# Substitutions in a minibinder against an XRE-family transcriptional regulator

The binder covers a largely helical surface where a cluster of arginines lies beside a short loop and a patch of uncharged side chains. The target is a Pseudomonadota transcriptional regulator with an XRE-family helix-turn-helix domain.

Target sequence: MILTLQDHLTELGERIRARRVALNLTQQAASIKAGVAYRTWRRMEGEGRASIDDLVRAAIALRCDDGIEALFPAMVARCMDDLLAQQRLAARTSRKPQRASGSRSRKPT

Starting minibinder, 65 residues: SEEEEIQAGMEFLMDLYEKYKAELGPEEGFRAAAAELRKNYNADYPEDRAEAEEVIRRVEEILAQ

Predicted complex (target, then binder):
Amino acid sequence: MILTLQDHLTELGERIRARRVALNLTQQAASIKAGVAYRTWRRMEGEGRASIDDLVRAAIALRCDDGIEALFPAMVARCMDDLLAQQRLAARTSRKPQRASGSRSRKPT
Amino acid sequence: SEEEEIQAGMEFLMDLYEKYKAELGPEEGFRAAAAELRKNYNADYPEDRAEAEEVIRRVEEILAQ
Repeated sequence: MILTLQDHLTELGERIRARRVALNLTQQAASIKAGVAYRTWRRMEGEGRASIDDLVRAAIALRCDDGIEALFPAMVARCMDDLLAQQRLAARTSRKPQRASGSRSRKPT
Repeated sequence: SEEEEIQAGMEFLMDLYEKYKAELGPEEGFRAAAAELRKNYNADYPEDRAEAEEVIRRVEEILAQ
């Protein structure tokens, strides 16, 4: 089943409510902790509608802001950095990954 | 309800006022508290802006007593 935009917004609001309840916060206490109006908090839970700023404030208040990084991970930049680092290492050293490794093992003697 | 939302906003504004009053005195403290309260409402929704102004008006009325 394909989820619509509205399905995602509804689920997001329900997740915000569930996290708030798990933290034993009333809606008013959560809104104060996040620095948003109570009406704004109620809209987030009931409709899943928020400005980006208010959504991030809610995530911080509910200790979920690390989930924002997981939503848009920096995968392309990380891969490119890894490739460039490998190219620079190979250009500077002529030795090779030999043995590398392995040695842990190892005491061969 | 709308009345519950207004009462929650009034409590929030009173907490801000106590903080800013200690720093800036009652007149400037209230102006700073009201300015921060307005930022906590989502300005993209006219009804949210109207609720913020009603909250401010009601707290002003209480403080004037």

At the start, the binder's first helix sets E5 against target R39 and R42, with A8 and E11 beside target Q28. Binder N40 and Y41 meet the target loop at A37, while binder Y45, E47, D48 and E51 face target R39 and R43.

All structures and outcomes here are computed, not measured, with each effect drawn from a comparison of predicted interfaces. Each candidate is made from the working design, the best so far, and judged against it.

1. What does D48Q do to predicted binding? It impairs it. Binder D48, in helix 3, forms salt bridges with target R39 and R43, and with glutamine there the binder has no reliable placement. Glutamine can hydrogen bond but is neutral, so the missing charge is the likely cause.

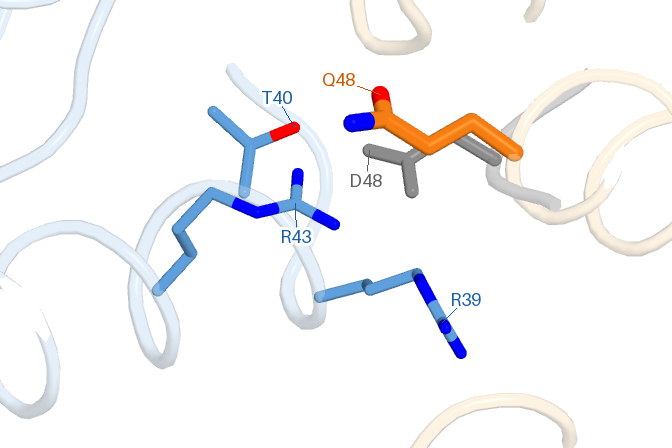
D48Q is overlaid on the earlier pose, with the old side chain gray, the new one orange and target R39, T40 and R43 blue. The close-ups each come from a single predicted structure, whose polar contacts are dashed; the text follows the consensus of the predictions, so the two can differ.

2. Is A8V+E47N+E51L predicted to outperform the working design? No, it underperforms. Binder A8 rests against target Q28 and Y38, while binder E47 and E51 lie along target R39, with E51 forming a salt bridge. The candidate finds no convincing pose. Losing two acids or crowding the alanine's site could each explain this.

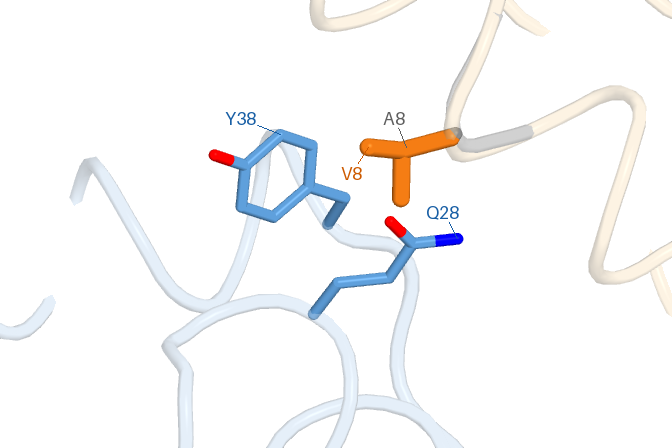
A8V is overlaid on the earlier pose beside target Q28 and Y38.

3. Would F12M+D48A+E51Q help the binder stick? No, predicted binding gets worse. Binder F12 only grazes target I32, but D48 and E51 supply helix 3's salt bridges to the target arginines. The new placement is uncertain. Neutralizing those acids is the likelier cause, though the methionine may contribute.

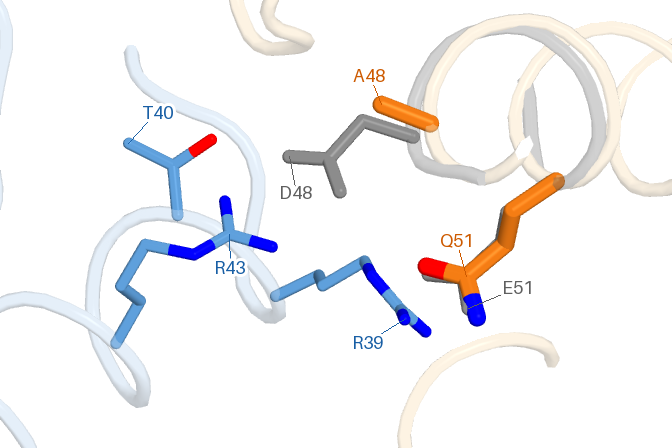
D48A and E51Q are overlaid on the earlier pose near target R39, T40 and R43.

4. How does F12V+Y41V+D48Y affect modelled binding? It weakens it. The binder gives up aromatic rings near target I32 and A37, along with D48's salt bridges, and no clear pose remains. Every replacement of D48 so far fares worse, which suggests its charge matters, although only D48Q tests that alone.

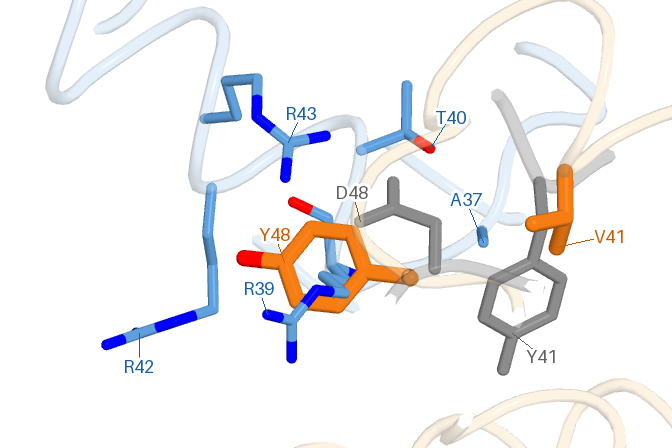
D48Y and Y41V are overlaid on the earlier pose near target A37, R39, R42 and R43.

5. Is it fair to expect E4I to outperform the working design? No, it is predicted to fall short. Binder E4 makes only glancing contact with target Y38, yet the isoleucine variant cannot be placed with confidence. The contacts do not explain this result.

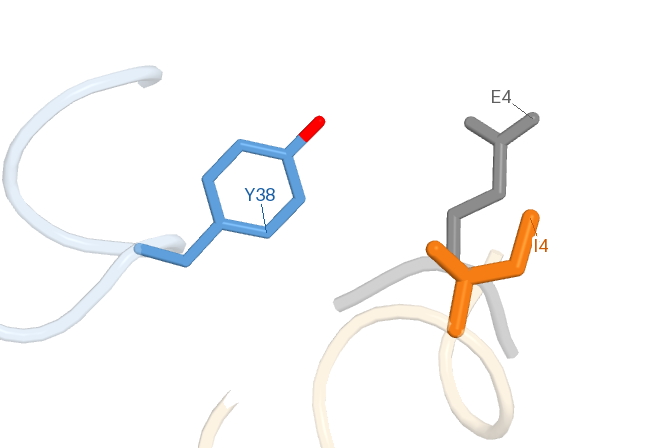
E4I is shown beside target Y38.

6. Does E5L+E47W give the binder a better grip? No, the predicted grip is poorer. Binder E5 forms salt bridges with target R39 and R42, and binder E47 lies against that same R39. Two hydrophobic side chains now replace acids that face positive charge, a plausible reason why no dependable pose emerges.

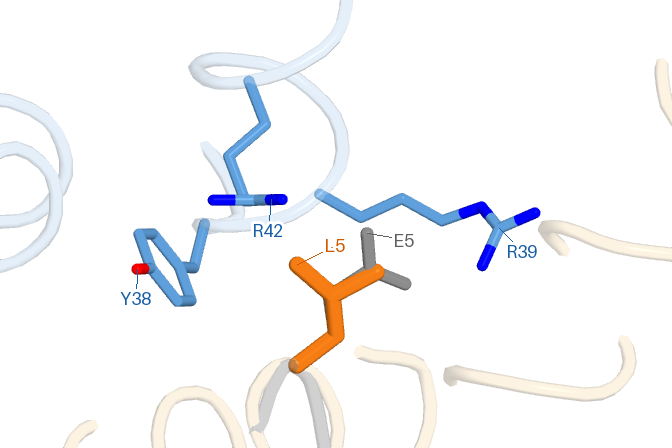
E5L is overlaid on the earlier pose beside target Y38, R39 and R42.

7. And E5V alone? It impairs predicted binding. Valine cannot form the glutamate's salt bridges with target R39 and R42, and the binder's placement becomes uncertain. A short, nonpolar side chain probably offers too little in return, and valine is also a poor helix former.

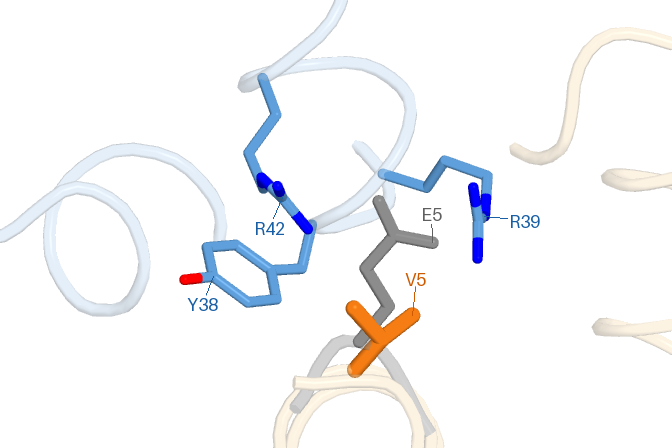
E5V is shown with target Y38, R39 and R42.

8. Does Y41Q outperform the working design in the prediction? Yes, by a wide margin. Binder Y41, in a loop, rests on target A37, which the glutamine hardly reaches. The pose shifts: binder F12 settles against target Q28 and Y38, and binder A8 moves from target Y38 to R42. Binder E11 loses its hydrogen bond to target Q28, and binder N40 leaves target V36. The gain seems to come from this repositioning more than from any glutamine contact. Y41Q is carried forward.

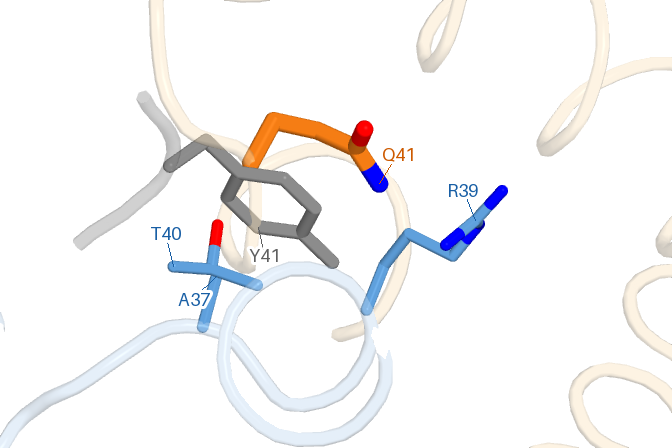
Y41Q is shown with target A37, R39 and T40.

9. Would N40R make the binder hold on better? No, predicted binding is far worse. Binder N40, at the end of helix 2, sits against target A37 and hydrogen bonds to the backbone of target Y38. With arginine there is no trustworthy pose, perhaps because a long, positive side chain cannot fit so close to the target backbone.

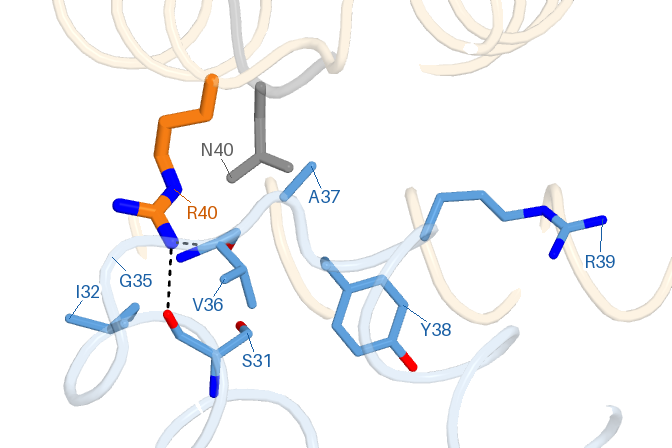
N40R is shown with target G35, V36, A37 and Y38 among its neighbors.

10. What is the predicted effect of E5K? It impairs binding severely. Binder E5 still pairs with target R39 and R42 in the shifted pose, whereas the lysine variant has no settled position. Reversing the charge presumably turns attraction into repulsion.

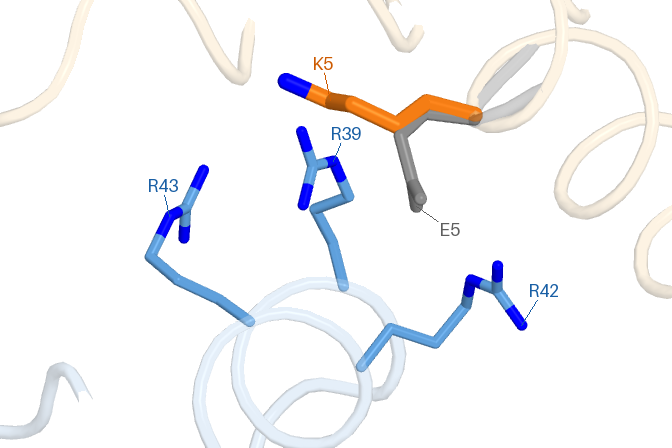
E5K is overlaid on the earlier pose near target R39, R42 and R43.

11. Is E5Y+F12Q+Q41Y expected to outperform the working design? Yes, its predicted binding is better. At binder position 5, salt bridges give way to a tyrosine that lies against target Y38, R39 and R42 and hydrogen bonds to R42. Binder Q12 trades the phenylalanine's packing for a hydrogen bond to target S31 and contact with target I32, and the restored Y41 rests on target A37.

The pose shifts again. Binder E2 gains a salt bridge to target R39, A8 returns to target Y38, and N40 meets target G35, while hydrogen bonds from binder N40 and N42 to the target are lost. Tyrosine's broad ring, with E2 supplying charge, may make up for the missing glutamate, but no single substitution can be credited. All three are carried forward.

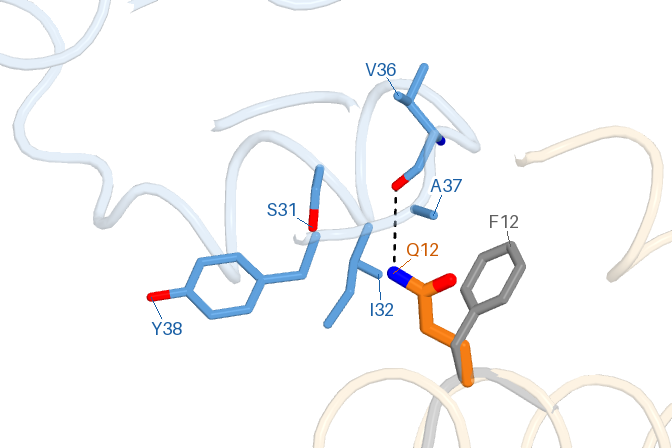
F12Q is shown near target S31, I32 and Y38, with the old binder overlaid on the new pose.

12. Does K39R help the binder stick? No, predicted binding stays roughly where it is. Binder K39, in helix 2, just brushes target R57, and the arginine makes no lasting target contact. Exchanging one positive residue for another at the rim seems to matter little, and the working design keeps its lysine.

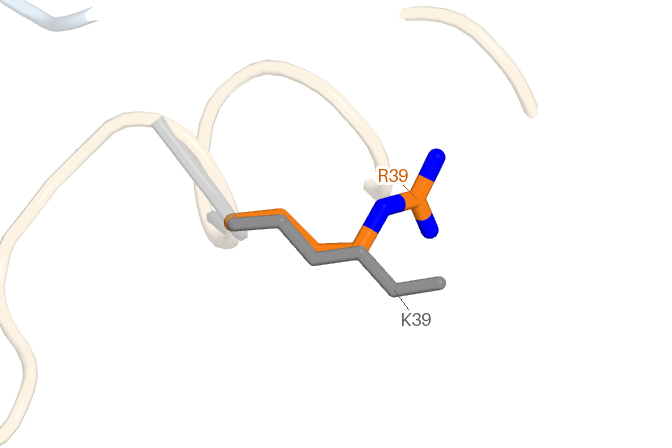
Binder K39R is shown with no target residue close enough to draw.

13. What does E47M do to modelled binding? It greatly impairs it. Binder E47 now lies along target R39 and forms a salt bridge with target R43. Methionine could offer similar packing but no charge, and the candidate lacks a reliable pose, which points to the salt bridge as the important part.

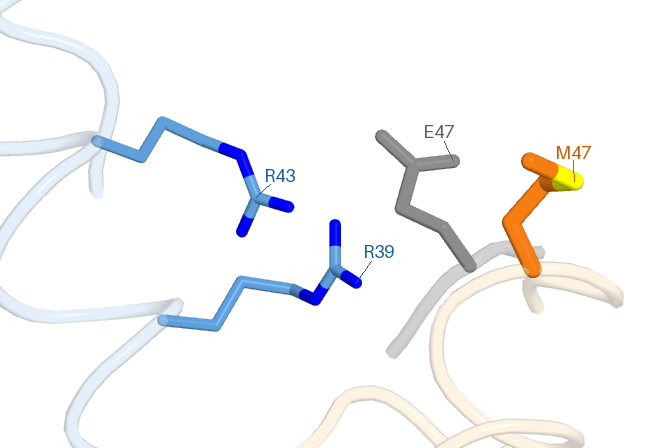
E47M is overlaid on the earlier pose beside target R39 and R43.

14. Does Q12F+Y45D surpass the working design? No, it is predicted to fall far behind. Binder Q12 hydrogen bonds to target S31 and touches I32, while binder Y45 leans on target R43. The candidate removes both the amide and the tyrosine ring and cannot be confidently placed. Either loss could be responsible, and a new acid near the arginines does not rescue it.

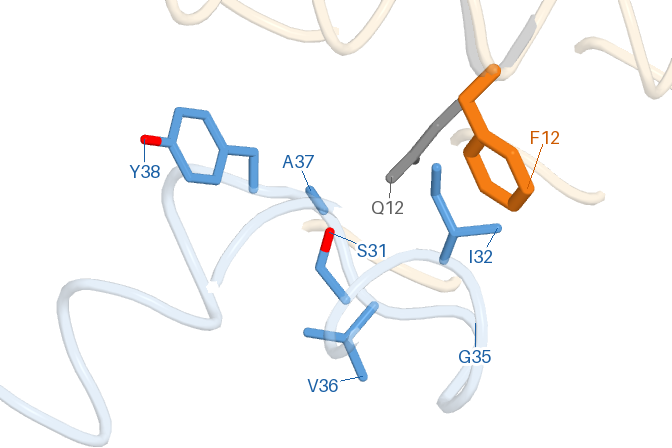
Q12F is overlaid on the earlier pose near target S31, I32 and Y38.

15. Would N42L tighten the binder's hold? No, predicted binding is much worse. Binder N42, in the loop before helix 3, only skims target T40, R43, A50, S51 and D54, yet leucine leaves no clear pose. Such light contacts hardly explain so large a loss, though this mostly polar site may suit a hydrophobic side chain poorly.

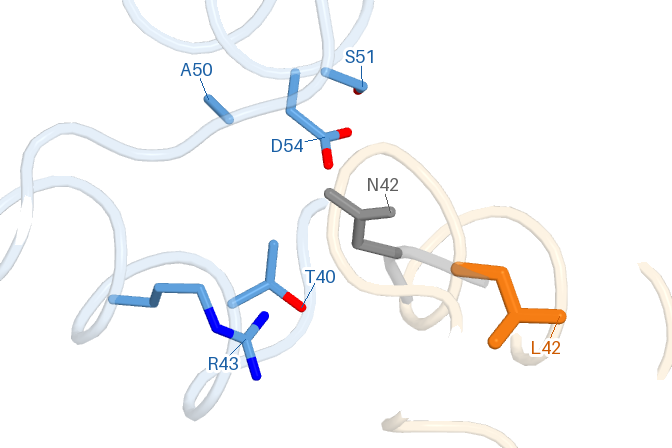
N42L is overlaid on the earlier pose near target T40, R43, A50, S51 and D54.

16. How does D15L+K39R affect predicted binding? It improves it. Binder D15 has no stable target contact, whereas leucine reaches from helix 1 to target I32. The binder's new R39 makes no steady contact, and binder Y5 loses its hydrogen bond to target R42. Because K39R alone changes little in the same design, the hydrophobic pairing of leucine with isoleucine is the likely source of the gain. Both substitutions are carried forward.

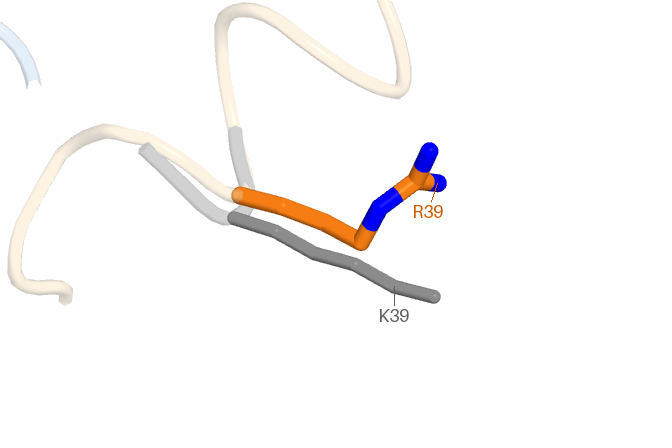
Binder K39R is shown without target residues, as none lies near enough.

17. In this setting, does N40R outperform the working design? No, it is predicted to do far worse. Binder N40 nestles against target G35 and V36, and its backbone hydrogen bonds to that of target A37. Arginine again leaves the placement uncertain, probably because its bulk or charge prevents so close an approach.

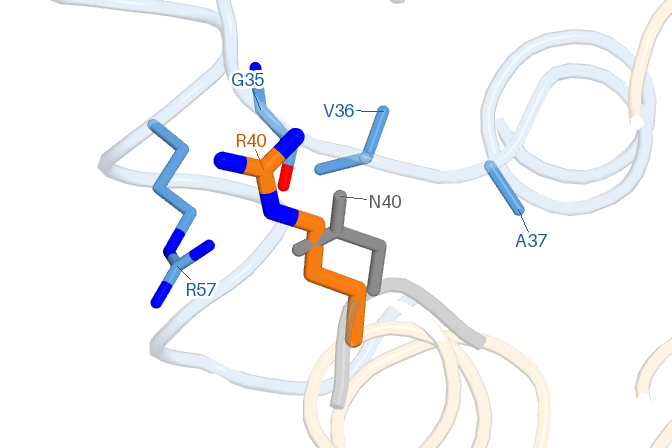
N40R is overlaid on the earlier pose near target G35, V36, A37 and R57.

The best design overall is candidate 16, which differs from the start by E5Y+F12Q+D15L+K39R. Its modelled interface is confident, and its predicted binding is far better than the starting design's.

Final sequence: SEEEYIQAGMEQLMLLYEKYKAELGPEEGFRAAAAELRRNYNADYPEDRAEAEEVIRRVEEILAQ

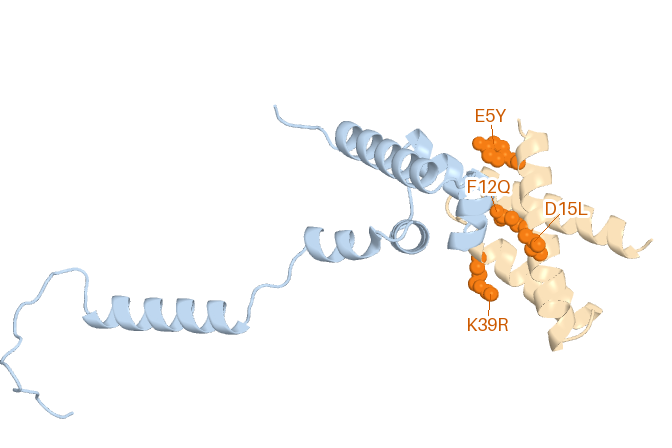
The final complex is shown with the target pale blue, the binder pale orange and the side chains that differ from the start as orange spheres.

What does this target want from a binder? The predictions favor acids around its arginines: binder E2 and E51 at target R39, and binder E47 and D48 at target R43. Binder Y5 and Y45 add aromatic packing against the same cluster. Along helix 1, the favored design has a small A8 against target Y38, polar E11 and Q12 hydrogen bonding to target Q28, with Q12 also reaching target S31, and hydrophobic L15 on target I32. It keeps compact, polar asparagines at binder positions 40 and 42, while the choice of glutamine or tyrosine at 41 appears to depend on the rest of the interface.

The predictions disfavor neutralizing binder E47 or D48, and placing isoleucine at binder position 4, valine or lysine at 5, arginine at 40 or leucine at 42.